Engineer: The target is a plasmid stabilization system protein from Bacteroides. Its site mixes greasy helical side chains with acidic groups and strand backbone, so how does a binder cover the nonpolar parts while satisfying the polar ones?

The target sequence is MEVVWSDLALESFSDILQYVQGFFGKKTADDIAVKMISFIESLGCSPRLGRELSHLSQYGEIRCVFYKQNHIYYQVVEDRIEVIMIWDGRQDPHRLQNLLIGFLTK

The starting 92-residue minibinder is QKRRRRFSRRTLAAQLAMSAAVRILERYDDDDDDDGDEDLVKEVYKNLKKIKSSGISRMVLRIFYLYLIRKAKSRRLRRIVRRLFKKLLRRQ

Computed backbone of the complex, before any changes:
């Protein structure tokens, strides 16, 4: 199944990698990035690995999976996975909800 | 009512060019050292230029670089990808 990244997914992942690079250096950030990309690509083979978020079902099949200290929000559509956002669990949960709902109501 | 795109034309164009670059690398993943390198370099760089000209941010470009490095299975291919990205970013 094809994996496609939304603008929000790329931007949120960029923000996380910038943070990791600043605190732990470029090598650590690159290692995390490669592993995250590999894992997200593997969702194409196991699209329902993440738990379904039933409270968002009006927007479609929205799932969340946890990997390397981050939550990955994605939508399963007929022929692809759409990556919505990558979220560090230390960030403000109200911001998470606003970004996720804002994305899904577009 | 106005709806914002989940996927900008910029981001989609960059991802298509990235997919093309990946397919090129997969064709050459078991190549000899000098077999087809000039064609490989030309085709990959053409797609890297499309990615840069799409106007995506520098950090997103780095994400695509790391993805491409992941798909380059041999040390030789990874060196080519690194060299091409250096060229792309430095106008050298």
């Amino acid at each position: 199944m094809e994996v496609v990244w939304s603008d929000l997914a790329l931007e949120s992942f960029s923000d996380i990698l910038q943070y990791v690079q600043g605190f732990f250096g470029k090598k650590t950030a690159d290692d995390i990035a490669v592993k995250m990309i590999s894992f997200i690509e593997s969702l194409g083979c196991s699209p329902r690995l993440g738990r379904e978020l039933s409270h968002l079902s009006q927007y479609g099949e929205i799932r969340c999976v946890f990997y390397k200290q981050n939550h990955i929000y994605y939508q399963v559509v007929e022929d692809r996975i759409e990556v919505i956002m990558i979220w560090d669990g230390r960030q403000d949960p109200h911001r998470l909800q606003n970004l996720l709902i804002g994305f899904l109501t577009k | 009512q106005k709806r914002r795109r989940r996927f900008s034309r910029r981001t989609l164009a960059a991802q298509l060019a990235m997919s093309a670059a990946v397919r090129i690398l997969e064709r050459y993943d078991d190549d000899d050292d000098d077999d087809g390198d000039e064609d490989l370099v030309k085709e990959v760089y053409k797609n890297l230029k499309k990615i840069k000209s799409s106007g995506i941010s520098r950090m997103v470009l780095r994400i695509f670089y790391l993805y491409l490095i992941r798909k380059a299975k041999s040390r030789r291919l990874r060196r080519i990808v690194r060299r091409l990205f250096k060229k792309l970013l430095r106008r050298q």

Analyst: All structures and binding outcomes here are computed, not measured. Initially, the binder's helix 3 lies against the target's helical surface, while an early loop and helix 1 meet target residues around Trp5 and Asp7.

Engineer: What does the binder mutation p.Arg70Ala do? This helix 3 arginine touches target Val34 and hydrogen-bonds to Ser38.

Analyst: Predicted affinity is much higher, making this the running best. Ala70 gives up the hydrogen bond but touches target Val34 and Ile37. A methyl probably suits this nonpolar patch better than a long, charged chain.

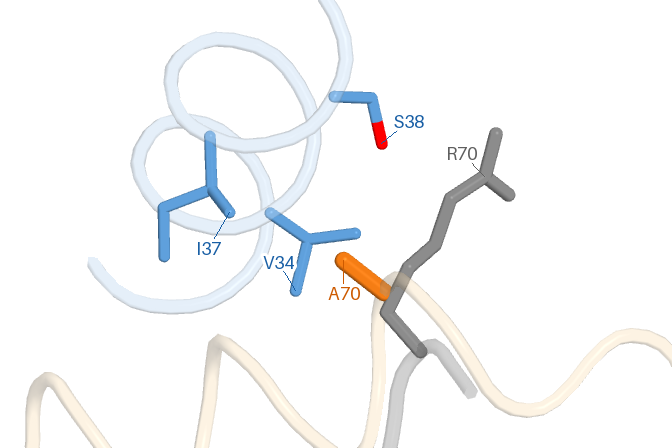
The mutation p.Arg70Ala near target Val34, Ile37 and Ser38, with the old side chain gray, the new orange and target residues blue. Here and below, any dashes link polar atoms that lie close in one sampled model; the text goes by what most predictions agree on, which may be fewer bonds.

Engineer: And p.Ile69Phe next door, where isoleucine rests on target Val34?

Analyst: It is predicted to destabilize the complex greatly, so Ile69 stays. The ring only grazes Val34, and binder Ala70 loses its contacts. Perhaps the ring fits too poorly to let the helix settle.

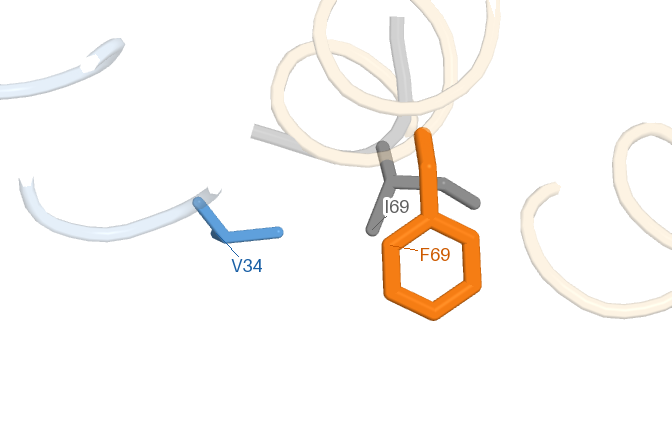
The mutation p.Ile69Phe beside target Val34.

Engineer: In helix 1, Thr11 hydrogen-bonds to target Asp7. What about p.Thr11Pro?

Analyst: Predicted affinity falls sharply, and threonine is retained. No reliable binding arrangement emerges. Proline lacks both a hydroxyl and a backbone NH, and may also distort the helix.

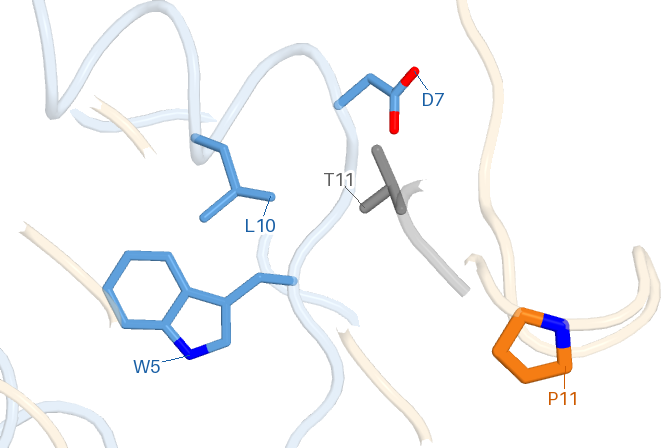
The mutation p.Thr11Pro, overlaid on the earlier pose, near target Trp5, Asp7 and Leu10.

Engineer: Tyr67 in helix 3 contacts target Trp5, Ile37 and Glu41, hydrogen-bonding to the glutamate. How does p.Tyr67Met fare?

Analyst: It is predicted to stabilize the complex and joins the running best. Met67 keeps Trp5 and Ile37 but releases Glu41, and binder Ala70 loses its contacts. A flexible chain may fit the two nonpolar residues well enough to outweigh those losses.

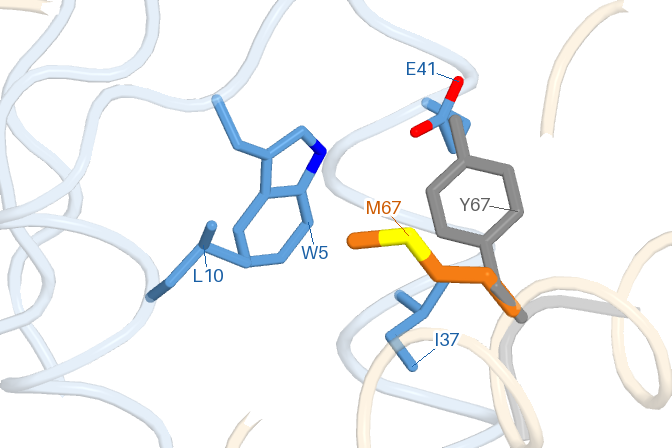
The mutation p.Tyr67Met among target Trp5, Leu10, Ile37 and Glu41.

Engineer: What of p.Lys71Met? That helix 3 lysine just brushes target Glu41.

Analyst: Much lower affinity is predicted, so lysine remains. Methionine also brushes Glu41, but binder residues 60, 63 and 64 all lose target Leu10. Positive charge near the glutamate may help position the helix.

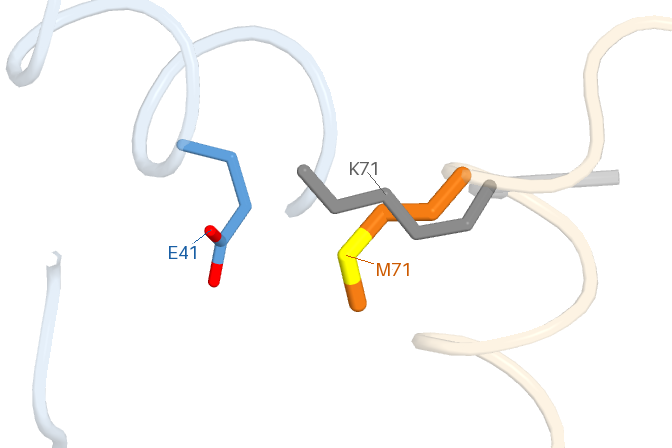
The mutation p.Lys71Met near target Glu41.

Engineer: Consider p.Leu16Ala with p.Met18Lys, in helix 1. Neither original residue consistently touches the target.

Analyst: Predicted affinity is higher, and both carry forward. Ala16 makes no lasting contact, while Lys18 skims target Glu41. Binder Met59 gains target Leu17, and binder Arg62 gains target Lys26. Charge attraction could contribute, but neither mutation is isolated.

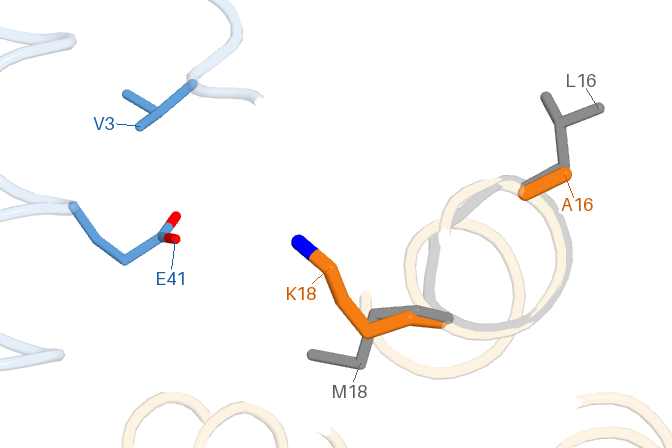
The mutations p.Leu16Ala and p.Met18Lys, with target Val3 and Glu41.

Engineer: Val60 in helix 3 sits against target Leu10. What happens with p.Val60Tyr?

Analyst: Predicted affinity is essentially unchanged, so valine stays. Tyrosine keeps Leu10, reaches target Glu11 and hydrogen-bonds to its backbone. Binder Lys18 and Lys71 also form salt bridges with target Glu41, yet the extra contacts bring no clear benefit.

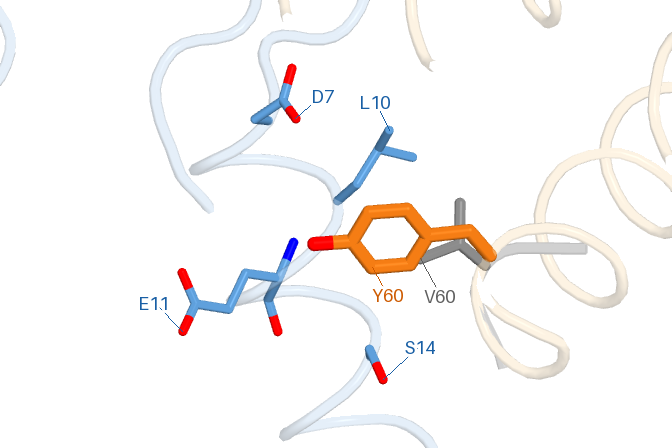
The mutation p.Val60Tyr near target Asp7, Leu10, Glu11 and Ser14.

Engineer: And p.Arg6Asn? This loop arginine pairs backbones with target Asp7, hydrogen-bonds to Gln75, forms a salt bridge with Glu82 and touches Phe103.

Analyst: The complex is predicted to be about as stable, and Arg6 remains. Asparagine preserves the backbone pairing, touches target Phe103 and Lys106, and hydrogen-bonds to Phe103's backbone. These contacts may offset those lost.

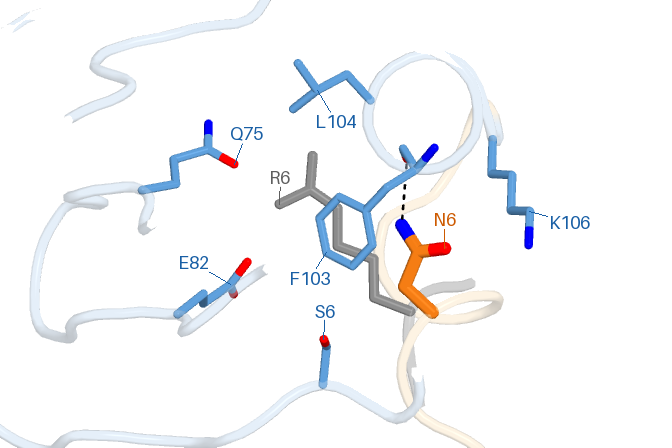
The mutation p.Arg6Asn among target Gln75, Glu82, Phe103 and Lys106.

Engineer: How about p.Lys18Phe with p.Ala70Leu? Lys18 lightly contacts target Glu41, and Ala70 now touches Ile37.

Analyst: The pair is predicted to destabilize the complex severely and is dropped. The binder sits differently, with Leu70 on target Phe13, Ser14 and Ile37, and Phe18 lacking a steady partner. Crowding at 70, lost charge at 18, or both could be responsible.

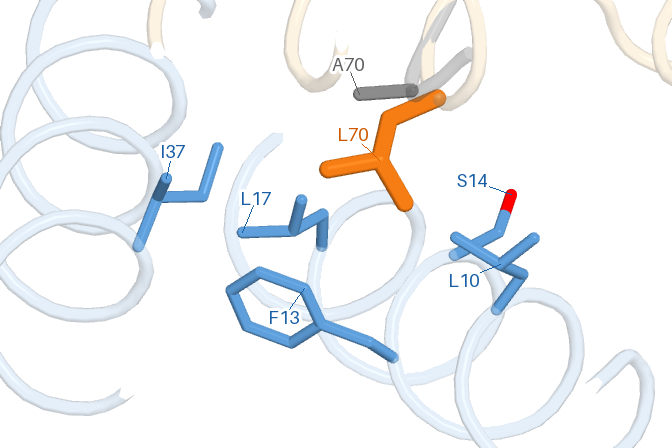
The mutation p.Ala70Leu, with the old binder overlaid on the new pose, near target Phe13, Ser14 and Ile37.

Engineer: Met59 in helix 3 spans target Ser14, Leu17 and Gln18. What does p.Met59Phe do?

Analyst: Predicted affinity hardly moves, leaving methionine in place. The ring touches only Gln18, and binder Arg62 no longer rests on target Lys26, suggesting those lost contacts matter little.

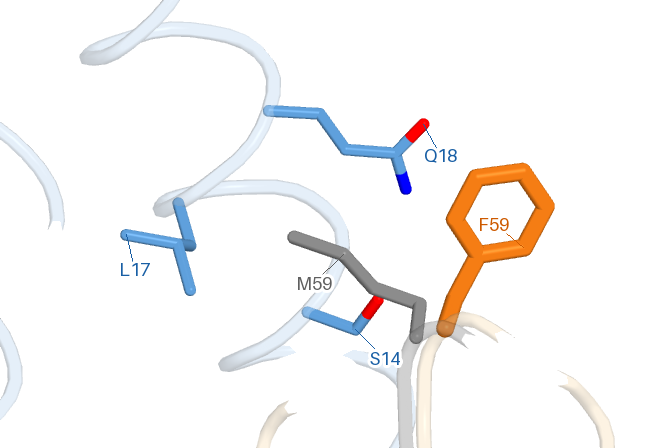
The mutation p.Met59Phe beside target Ser14, Leu17 and Gln18.

Engineer: Suppose that same residue takes p.Met59Leu, alongside p.Met67Phe, where methionine touches target Trp5 and Ile37?

Analyst: Predicted affinity is far lower, so both methionines stay. Leu59 meets target Leu10 and Ser14, while Phe67 trades Trp5 for Glu41. Binder Arg10 gains salt bridges to target Asp7 and Glu11, but binder Arg6 loses its backbone pairing and Phe7 loses target Trp5 and Ser6. A ring at 67 may fit poorly, as inferred for tyrosine, though Leu59 could also contribute.

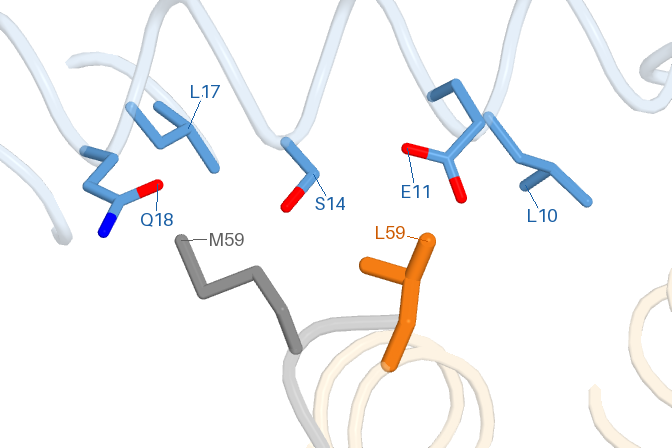
The mutation p.Met59Leu near target Leu10, Ser14, Leu17 and Gln18.

Engineer: In the loop, Ser8 hydrogen-bonds to target Asp7 through backbone and side chain. What about p.Ser8Thr?

Analyst: No real change in stability is predicted, and serine is kept. Threonine preserves both bonds and adds some packing against Asp7, so either hydroxyl seems to serve.

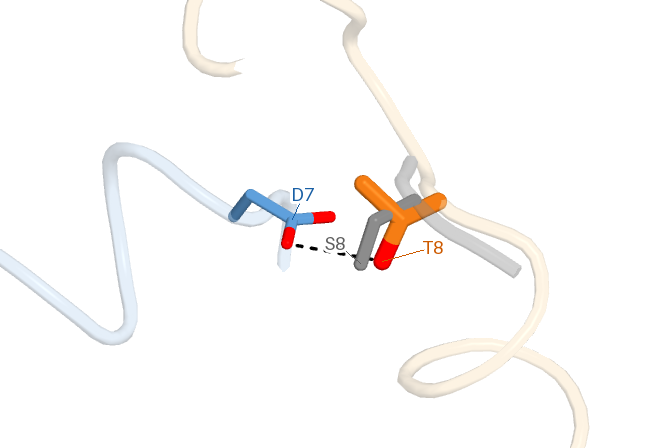
The mutation p.Ser8Thr beside target Asp7.

Engineer: What if p.Gln15Asn accompanies p.Val60Tyr? Gln15 in helix 1 currently touches target Val4, and Val60 touches Leu10.

Analyst: Together they are predicted to stabilize the complex, giving a new running best. Asn15 keeps Val4 and hydrogen-bonds to target Trp5's backbone, while Tyr60 again reaches Glu11. Binder Lys18 bonds to target Val3's backbone and Glu41, and binder Arg6 to target Leu104's backbone. Since tyrosine alone is neutral, the shorter amide probably helps, by itself or in combination.

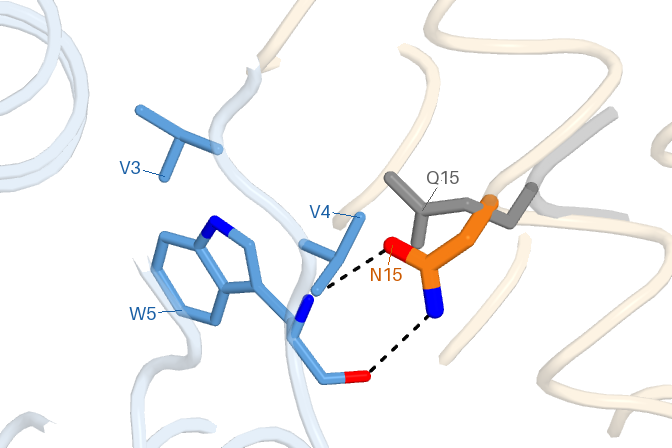
The mutation p.Gln15Asn alongside target Val3, Val4 and Trp5.

Engineer: Tyr60 now touches target Leu10 and Glu11, hydrogen-bonding to the latter's backbone. And with p.Tyr60Phe?

Analyst: Predicted affinity is similar, so tyrosine stays. Phenylalanine keeps both neighbours without the hydrogen bond, and binder Ile63 gains Leu10. The hydroxyl looks dispensable.

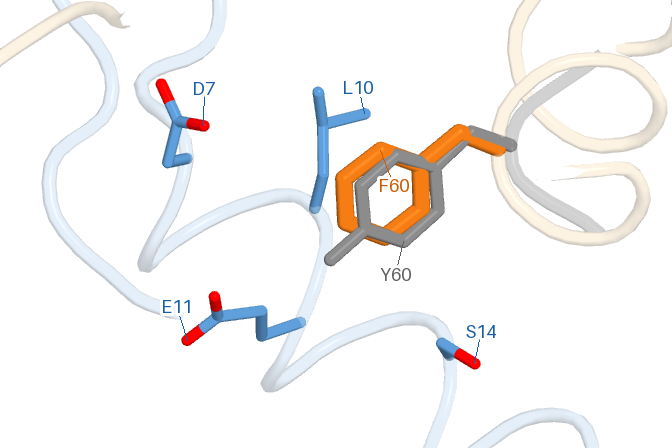
The mutation p.Tyr60Phe near target Asp7, Leu10, Glu11 and Ser14.

Engineer: What about replacing that tyrosine through p.Tyr60Ile, together with p.Met59Ile? Met59 now contacts target Ser14 and Gln18.

Analyst: The pair leaves predicted stability about level and is not adopted. Ile59 adds target Leu17, while Ile60 retains only Leu10. Both positions appear tolerant, although opposing effects could cancel.

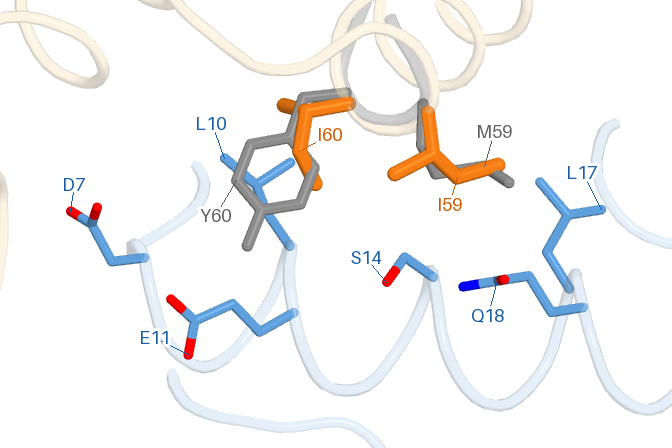
The mutations p.Met59Ile and p.Tyr60Ile near target Leu10, Glu11, Ser14, Leu17 and Gln18.

Engineer: Arg4 in the loop makes only glancing contact with target Lys106. What does p.Arg4His do?

Analyst: Predicted affinity is much the same, and arginine remains. Histidine finds no consistent partner, suggesting this position contributes little.

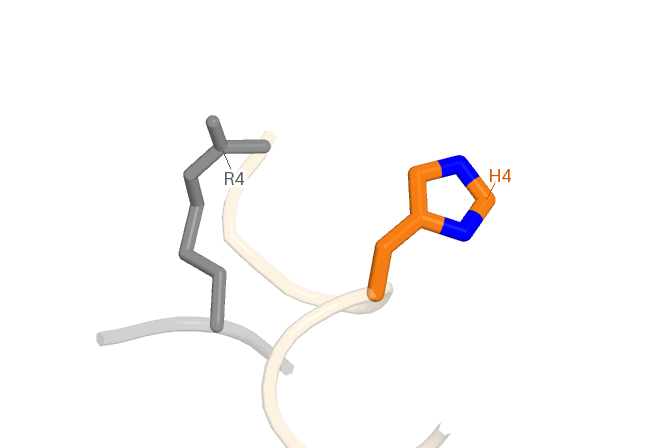
The mutation p.Arg4His, with the old binder overlaid on the new pose and no target residue close enough to draw.

Engineer: Which design is best overall?

Analyst: The one carrying p.Gln15Asn, p.Leu16Ala, p.Met18Lys, p.Val60Tyr, p.Tyr67Met and p.Arg70Ala. Its predicted affinity is much higher than the starting design's, and its interface is modelled with confidence.

Its sequence is QKRRRRFSRRTLAANAAKSAAVRILERYDDDDDDDGDEDLVKEVYKNLKKIKSSGISRMYLRIFYLMLIAKAKSRRLRRIVRRLFKKLLRRQ

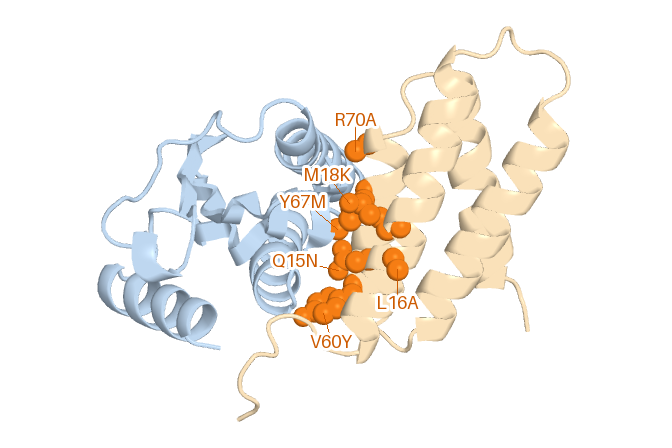
The final complex, with the target pale blue, the binder pale orange and side chains that differ from the start as orange spheres.

Engineer: So what does this target want from a binder?

Analyst: On helix 3, the predictions favor close nonpolar packing around target Trp5, Val34 and Ile37: small alanine at binder position 70, flexible methionine at 67 and isoleucine at 69. Binder Ile63, Phe64 and Leu66 extend that surface, though they are never varied.

In the loop and helix 1, they favor backbone pairing from binder position 6 and hydroxyls at 8 and 11, all facing target Asp7, with Phe7 packed alongside and probably a short amide at 15 for Trp5's backbone. Near target Glu41, they favor lysine at binder position 71, and possibly at 18. Positions 4, 59 and 60 accept several side chains.

The predictions argue against proline at 11, phenylalanine at 69, removing the charge at 71, arginine at 70 and, less certainly, leucine at 70 or rings at 67. Extra contacts alone do not reliably raise predicted affinity.